# Reading an antibody interface with a Rab-GAP TBC domain-containing protein

The starting design is an antibody Fv whose heavy chain (HC) and light chain (LC) lie across a largely helical surface of a Rab-GAP TBC domain-containing protein.

Target sequence: MLGLRSDQEVLGELVRTKAPAVGQLMDQYPGIWTLVVSRWFICLYIDILPIETVLRIWDCLFYEGSKVLFRVALTLIVHHQSEILRARSLPDVCECFKQITQGAFTLDCHTFMQKIFSEPGSLSRTTIEKLREKYRKQVEEESHQP

Starting design: VH: QVQLTESGPGLVAPSQSLSITCTVSGFSLKIYGIHWVRQPPGKGLEWLVVIYRYGSTYYNSALKSRLSISKDNSKSQVFLKMNSLQTDDTAMYYCARYAPENYWGQGTTLTVSS VL: DIELTQSPATLSVTPGDSVSLSCRASQSVRDAFHWYQQKSHESPRLLIKYKDISASGIPSRFSGSGSGTDFTLSINSVETEDFGMYFCQQFYQYPFTFGGGTKLEIK

The predicted pose of the binder on its target:
């Protein structure tokens, strides 16, 4: 879906800004963001994160809007940079992205929710909207190329 | 085969502006980002800037006021512009693709002298 | 900016010796760390990526180790083609920075 592909590219851009080492690792694998995070955005983290944490994220969606989805993804990635950077292959990256969604960091929903507003740093709604429009145009142009 | 080739004016007077071109082949600028790095004679390496596939740019803050980067995907070219040149901008200028494999151009020398 | 300090500045060795080059970061760069080789009149060549992974085509006598702020490049049994400059790089945060270099020269 066009909007989903755009948001996956927006995440890639935000990672290049906030965690450039992970961005460079992921650039080794064209299409990797779609492969590892598409379900995060499609399912709004259902069956990705622990249920109590998912419910808290959904509460924030009402008040903060969809930028919370990017805060969650960035927090998972920034917090687990060292683990991600140890990946040696595409299967290692895929396994790592599954593992970072589970465990103590995500089970403690109070602490996790505090982290999503601190670990990514500043993330404005205007920045996300500009990136969405940029990548929506790029994705559309790629679809219509002869 | 992946290739990067830098080209520039070679010699420029102080206070003037410079444009250096990186021409790439064997891969698409629509997919991969390009970095610029310089090396003064007999000295170490200094990272300058990166431009990513969709045009996002990140500059070395010490030089940001004088640098700009742009590209033309259809020509497979990346352009580095630097204003207000000083003699200490004399260096070898490299373009590079860092990922998925690391490739560097052979560099182009810039001398800033009156 | 994250400062990288390489030591020693110059290392004089005989072919066949084993050596270690050091790079210390002013703050943790986690595993976001590369080693480059630069021979006379050549472009830099990536040797070790992400602290301890050999780049494509790099001889097994080169290895990386360390963590966080302290990194080591080891060359086991130096060969004549290994003489030149060695640079470390961090890419944990912008701006990316290089160390000042270590010159490996024949004794």
């Amino acid at each position: 879906m066009l909007g989903l592909r755009s948001d996956q590219e927006v995440l890639g851009e935000l990672v290049r800004t906030k965690a450039p080492a992970v961005g460079q690792l992921m650039d080794q694998y064209p299409g990797i963001w779609t492969l590892v995070v598409s379900r995060w955005f499609i399912c709004l983290y259902i069956d990705i994160l622990p249920i109590e944490t998912v419910l808290r994220i959904w509460d924030c969606l009402f008040y903060e809007g969809s930028k919370v989805l990017f805060r969650v993804a960035l927090t998972l990635i920034v917090h687990h940079q060292s683990e991600i950077l140890r990946a040696r292959s595409l299967p290692d990256v895929c396994e790592c992205f599954k593992q970072i969604t589970q465990g103590a960091f995500t089970l403690d929903c109070h602490t996790f929710m505090q982290k999503i507003f601190s670990e990514p740093g500043s993330l404005s709604r205007t920045t996300i909207e500009k990136l969405r429009e940029k990548y929506r145009k790029q994705v559309e142009e790629e679809s219509h190329q002869p | 085969q992946v290739q990067l080739t830098e080209s520039g004016p070679g010699l420029v007077a102080p206070s003037q502006s410079l444009s250096i071109t990186c021409t790439v082949s064997g891969f698409s600028l629509k997919i991969y980002g390009i970095h610029w790095v310089r090396q003064p004679p007999g000295k170490g390496l200094e990272w300058l800037v990166v431009i990513y596939r969709y045009g996002s740019t990140y500059y070395n803050s010490a030089l940001k006021s004088r640098l700009s980067i742009s590209k033309d995907n259809s020509k497979s070219q990346v352009f580095l512009k630097m204003n207000s040149l000083q003699t200490d901008d004399t260096a070898m200028y490299y373009c590079a693709r860092y990922a998925p494999e690391n490739y560097w151009g052979q560099g182009t020398t810039l001398t800033v002298s009156s | 900016d994250i400062e990288l300090t390489q030591s020693p500045a110059t290392l004089s060795v005989t072919p066949g010796d084993s050596v270690s080059l050091s790079c210390r970061a002013s703050q943790s760069v986690r595993d976001a760390f590369h080693w480059y080789q630069q021979k006379s009149h050549e472009s830099p060549r990536l040797l070790i990526k992400y602290k301890d992974i050999s780049a494509s085509g790099i001889p097994s006598r080169f290895s990386g180790s360390g963590s966080g702020t302290d990194f080591t490049l080891s060359i086991n049994s130096v060969e004549t083609e290994d003489f030149g400059m060695y640079f470390c790089q961090q890419f944990y945060q912008y701006p990316f920075t290089f160390g000042g270099g270590t010159k490996l020269e024949i004794k």

Numbering is sequential along each chain and follows no antibody scheme. Binder residues carry the prefix HC or LC, and all others belong to the target. Every structure here is a computed prediction, and every outcome is calculated from the modelled interface rather than measured.

CDR-H2 meets a charged patch: HC Y52 rests on R16, HC R53 forms a salt bridge with E9, HC Y54 lies against Y135 and Q138, and HC S56 and HC Y58 hydrogen-bond to E13. In the middle, HC P100 of CDR-H3 touches Q28, while CDR-L3 covers P20 and A21. On the other flank, LC D31 pairs with R86, and LC D52 and LC I53 meet R88.

## The charged flanks

Q: Is predicted binding worse or better with HC R53→F, in CDR-H2?

A: Far worse. The arginine forms a salt bridge with E9, which an uncharged phenyl ring cannot replace. The variant has no reliable modelled placement on the target, so that explanation is only an inference. The starting design remains the parent sequence, the best so far and the base for each new variant.

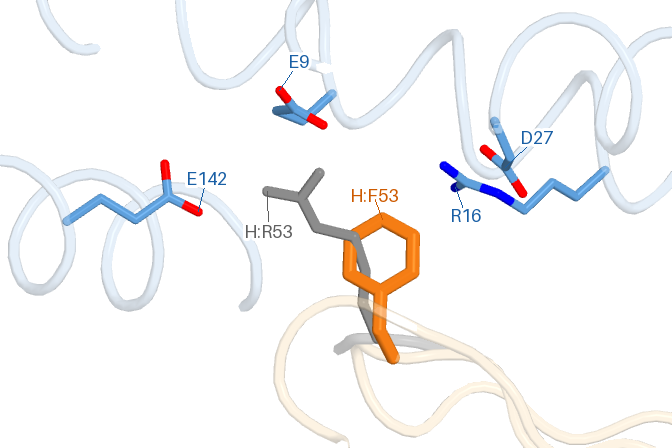
HC R53→F near target E9, R16, D27 and E142, with the old side chain gray, the new one orange and target residues blue. These views use one predicted model apiece and draw its polar contacts as dashes; only those that persist from model to model count as bonds in the text.

Q: Are HC K30→T in CDR-H1 and LC I53→E in CDR-L2 expected to make a weaker binder?

A: Yes, much weaker, and both are dropped. In the parent sequence, HC K30 only grazes Q145, while LC I53 rests against R88. A glutamate might seem a natural partner for that arginine, but the new complex is too uncertain to read contacts from, and neither mutation can be blamed alone.

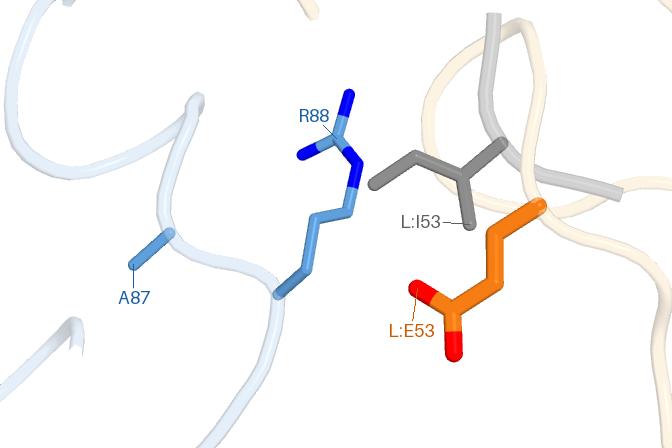
LC I53→E beside target A87 and R88.

## Aromatic residues around the centre

Q: What's the likely effect of HC G33→S in CDR-H1 with HC Y98→L in CDR-H3?

A: Likely a gain in binding, and this variant becomes the parent sequence. HC position 33 has no stable target contact before or after. HC Y98 brushes Q24, whereas the leucine makes no lasting contact, and LC Y50 loses its hydrogen bond to the L25 backbone. The contacts do not explain the predicted gain.

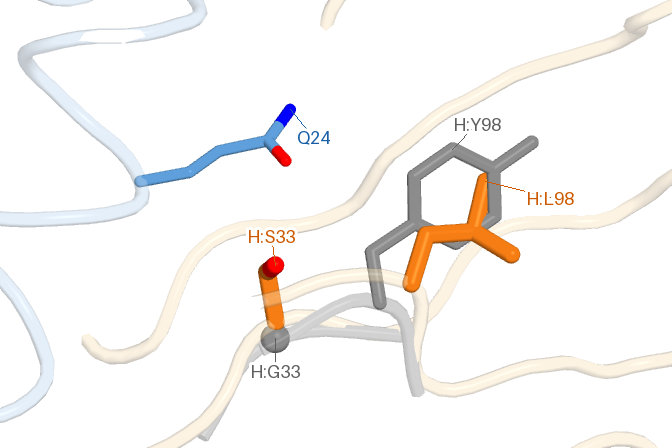
HC Y98→L and HC G33→S near target Q24, with the old binder laid onto the new pose.

Q: How would you characterise the computed outcome of HC Y52→D in CDR-H2 with LC Y50→M in CDR-L2?

A: Severely impaired binding, so the parent sequence stays. The aspartate keeps contact with R16 and adds a salt bridge to it, but also sits near the negative E13. The methionine lies on L85 as the tyrosine does. LC F91 gains a backbone hydrogen bond with A21, while HC Y54 loses its bond to E142 and HC Y58 its bond to E13. The new salt bridge may not repay the disturbance around it, though the methionine could share the blame.

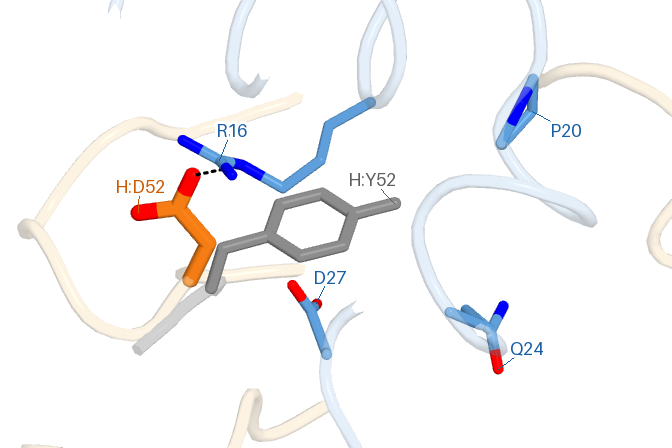
HC Y52→D with target R16, P20, Q24 and D27.

## The light chain along Q81 to R88

Q: Is modelled binding worse or better with LC Y92→N, in CDR-L3?

A: Neither; it is about the same, and the mutation is not kept. Both side chains skim P20 and Q81, and the asparagine also brushes A21. LC R30 gains contact with Q81, while LC D31 loses its salt bridge to R86. The ring appears dispensable in this parent sequence.

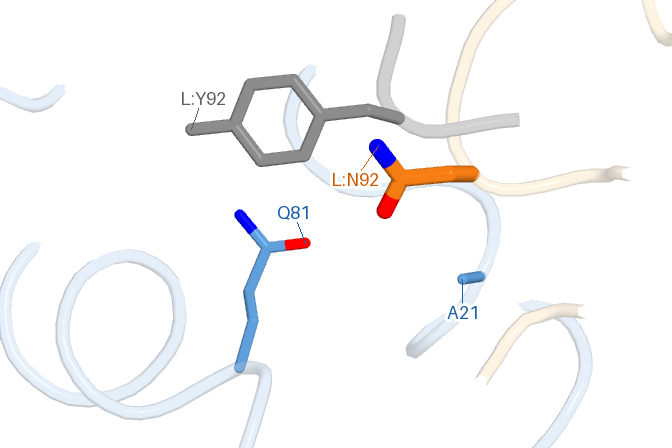
LC Y92→N near target A21 and Q81.

Q: Do LC D31→K in CDR-L1 and LC I53→V in CDR-L2 weaken predicted binding?

A: Yes, and neither is carried forward. The lysine reaches S82, but replaces a salt bridge to R86 with a positive charge beside that arginine. The shorter valine loses steady contact with R88. Either could account for the loss.

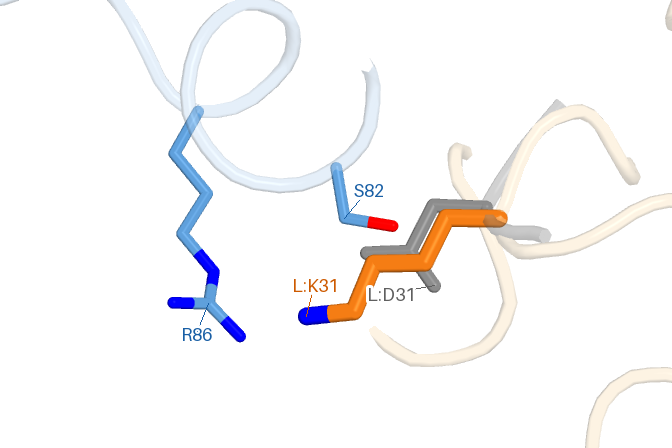
LC D31→K with target S82 and R86.

## CDR-H2 and the patch around E13

Q: What's the likely effect of HC S56→V in CDR-H2 with LC I53→A?

A: A predicted loss in binding, so the parent sequence stands. The serine hydrogen-bonds to E13 and K134; valine, with no hydroxyl, merely leans on E13, and HC Y58 loses its own bond to that glutamate. The alanine still touches R88, and LC F91 gains a backbone bond with A21. Leaving charged groups without polar partners is a plausible cost, but so is shrinking the isoleucine.

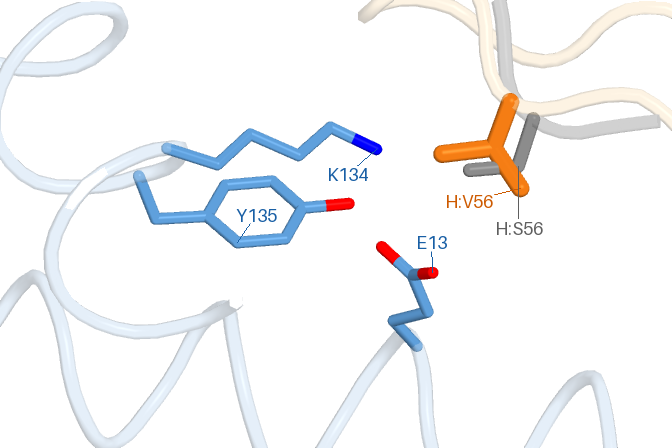
HC S56→V with target E13, K134 and Y135.

Q: Characterise the predicted binding outcome of HC R53→S with LC Y92→L.

A: Greatly impaired binding, and both are discarded. In this parent sequence HC R53 lies near the like-charged R16, so removing it might look helpful. Yet the serine finds no stable contact, and HC Y54 loses its hydrogen bond to E142. The leucine skims P20 and Q81 much as the tyrosine does. The arginine may help position CDR-H2, although this pair does not isolate that effect.

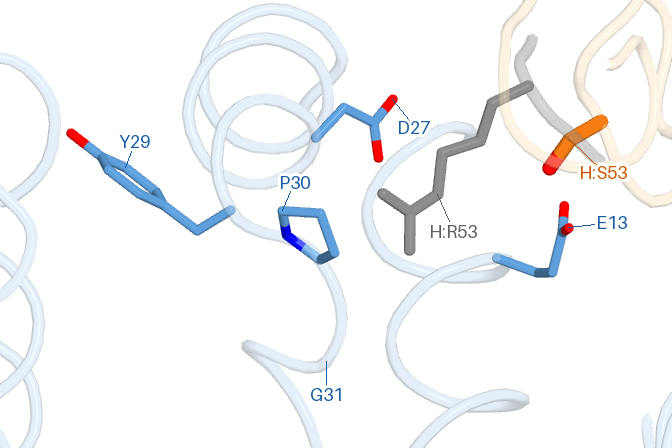
HC R53→S with target E13, D27, Y29, P30 and G31.

Q: Is binding expected to be worse or better with HC R53→W and HC P100→N, the latter in CDR-H3?

A: Far worse, leaving the parent sequence in place. The arginine near R16 and the proline on Q28 are both gone, and no trustworthy bound arrangement emerges. Every variant replacing HC R53 has fared very badly, which suggests that neither aromatic bulk nor a small polar group can stand in for it.

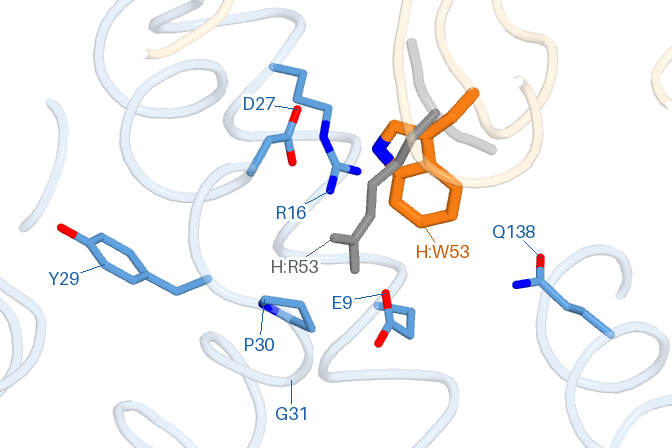
HC R53→W amid target residues including E9, R16, D27 and Q138.

Q: Do HC S56→L and HC P100→L make this a weaker binder in the model?

A: No, binding is essentially unchanged, and the parent sequence is retained. HC L56 gives up the serine's hydrogen bonds but lies against E13 and R16, and HC Y58 again loses its bond to E13. HC L100 keeps the contact with Q28. Added packing may offset the lost bonds, or one mutation may offset the other.

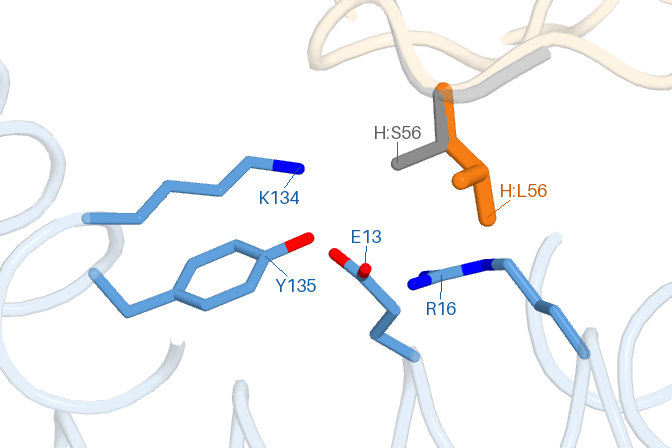
HC S56→L with target E13, R16, K134 and Y135.

Q: What's the likely effect of HC Y58→R, in CDR-H2?

A: A large predicted loss in binding, so the tyrosine stays. It hydrogen-bonds to E13 and T17 and also rests on T17. Arginine makes a salt bridge with E13 and keeps a bond to T17, but the packing disappears, as does the bond from HC S56 to K134. The ring's fit seems to matter more than matching the glutamate's charge.

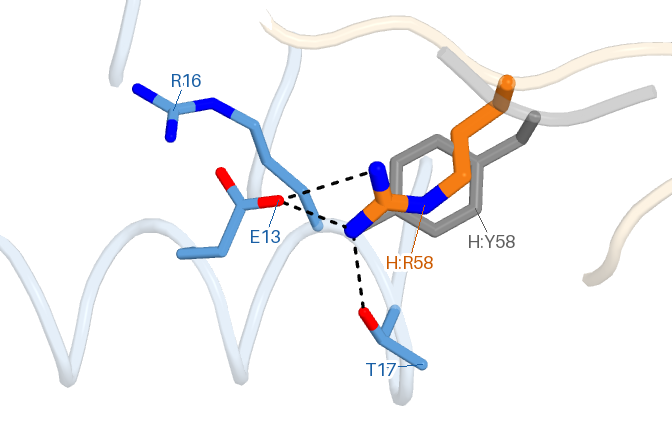
HC Y58→R with target E13, R16 and T17.

## CDR-H3 against Q24, L25 and Q28

Q: How would you characterise the modelled outcome of HC P100→Q?

A: Improved binding, and this variant becomes the parent sequence. Glutamine sits against Q28 just as proline does, while LC F91 gains a backbone hydrogen bond with A21. That bond also appears in losing variants, so the contacts offer only a partial explanation.

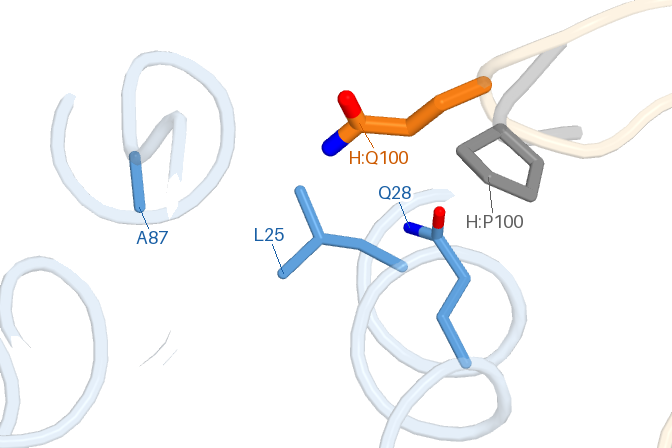
HC P100→Q with target L25, Q28 and A87.

Q: Is predicted binding worse or better with HC A99→G and HC Q100→P?

A: Better, and both pass into the parent sequence. The alanine's light touch on Q28 gives way to the glycine's on Q24, and the restored proline now lies against L25 as well as Q28. LC Y50 gains contact with R88, although LC K49 nears that like charge, LC F91 loses its bond with A21, and LC F96 leaves Q24.

With proline back, only HC A99→G separates this variant from the earlier, less favoured parent sequence that carries HC P100. Glycine therefore earns the credit in that comparison, perhaps because its small size and flexible backbone let the loop settle closer.

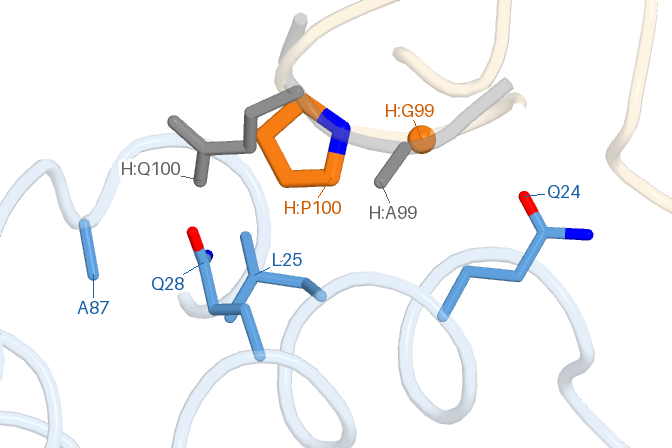
HC Q100→P and HC A99→G with target Q24, L25, Q28 and A87.

## The heavy chain along Y135 to Q145

Q: Is HC K30→S, in CDR-H1, expected to make a weaker binder?

A: No, binding is about the same, and the mutation is not adopted. The lysine only grazes Q145, and the serine has no steady partner, as fits a peripheral position. This hints, without proving it, that LC I53→E is the costlier half of the earlier pair with HC K30→T.

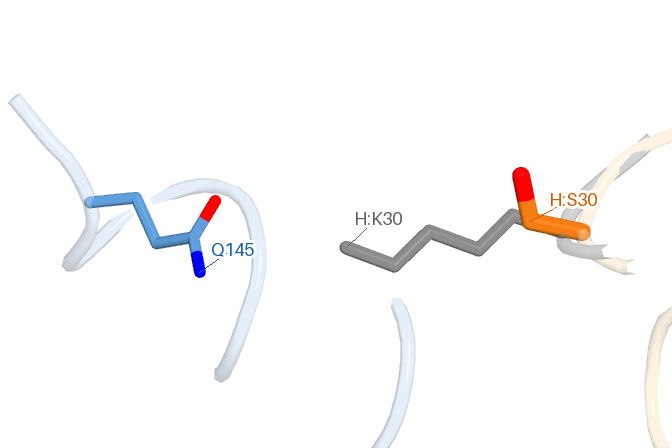
HC K30→S near target Q145.

Q: What's the likely effect of HC Y54→K, in CDR-H2?

A: Likely a loss in binding, so the parent sequence is unchanged. The tyrosine lies against Y135, Q138 and E142 and hydrogen-bonds to E142. Lysine still touches Y135 and Q138 and forms salt bridges with E9 and E142, while HC R53 gains one with D27. The predicted loss suggests that these ion pairs, which must compete with water, are worth less than the broad aromatic surface.

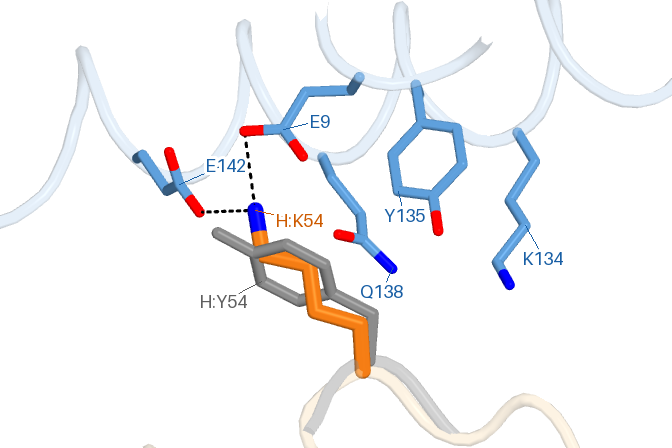
HC Y54→K with target E9, K134, Y135, Q138 and E142.

## The whole interface

The best design overall carries HC G33→S, HC Y98→L and HC A99→G with an unchanged light chain, and is predicted to bind far better than the start.

Final design: VH: QVQLTESGPGLVAPSQSLSITCTVSGFSLKIYSIHWVRQPPGKGLEWLVVIYRYGSTYYNSALKSRLSISKDNSKSQVFLKMNSLQTDDTAMYYCARLGPENYWGQGTTLTVSS VL: DIELTQSPATLSVTPGDSVSLSCRASQSVRDAFHWYQQKSHESPRLLIKYKDISASGIPSRFSGSGSGTDFTLSINSVETEDFGMYFCQQFYQYPFTFGGGTKLEIK

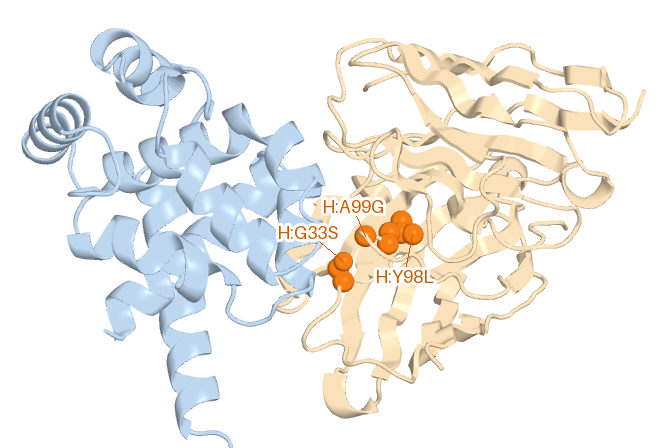
The final complex, with the target pale blue, the binder pale orange and side chains that differ from the start as orange spheres.

The predictions favour a tyrosine-rich CDR-H2: HC Y52 on R16, HC Y54 on Y135, Q138 and E142, and HC Y58 on E13 and T17. They also favour keeping HC R53, although its final contacts do not show why. The hydroxyl of HC S56 suits E13 and K134, but leucine is tolerated there alongside HC P100→L.

At the centre, they favour the small HC G99 beside HC P100, which covers L25 and Q28, together with the pair HC S33 and HC L98. The aromatic LC F91, LC Y94 and LC F96 cover P20 and A21, though no variant tests them. On the basic flank, the modelled interface pairs the acidic LC D31 and LC D52 with R86 and sets the bulky LC Y50 and LC I53 against R88.

The predictions argue against trading CDR-H2 tyrosines for charged residues, even where a new salt bridge forms. With less certainty, since the evidence comes from paired mutations, they also discourage adding a positive charge beside R86 or replacing LC I53 with a smaller or acidic side chain.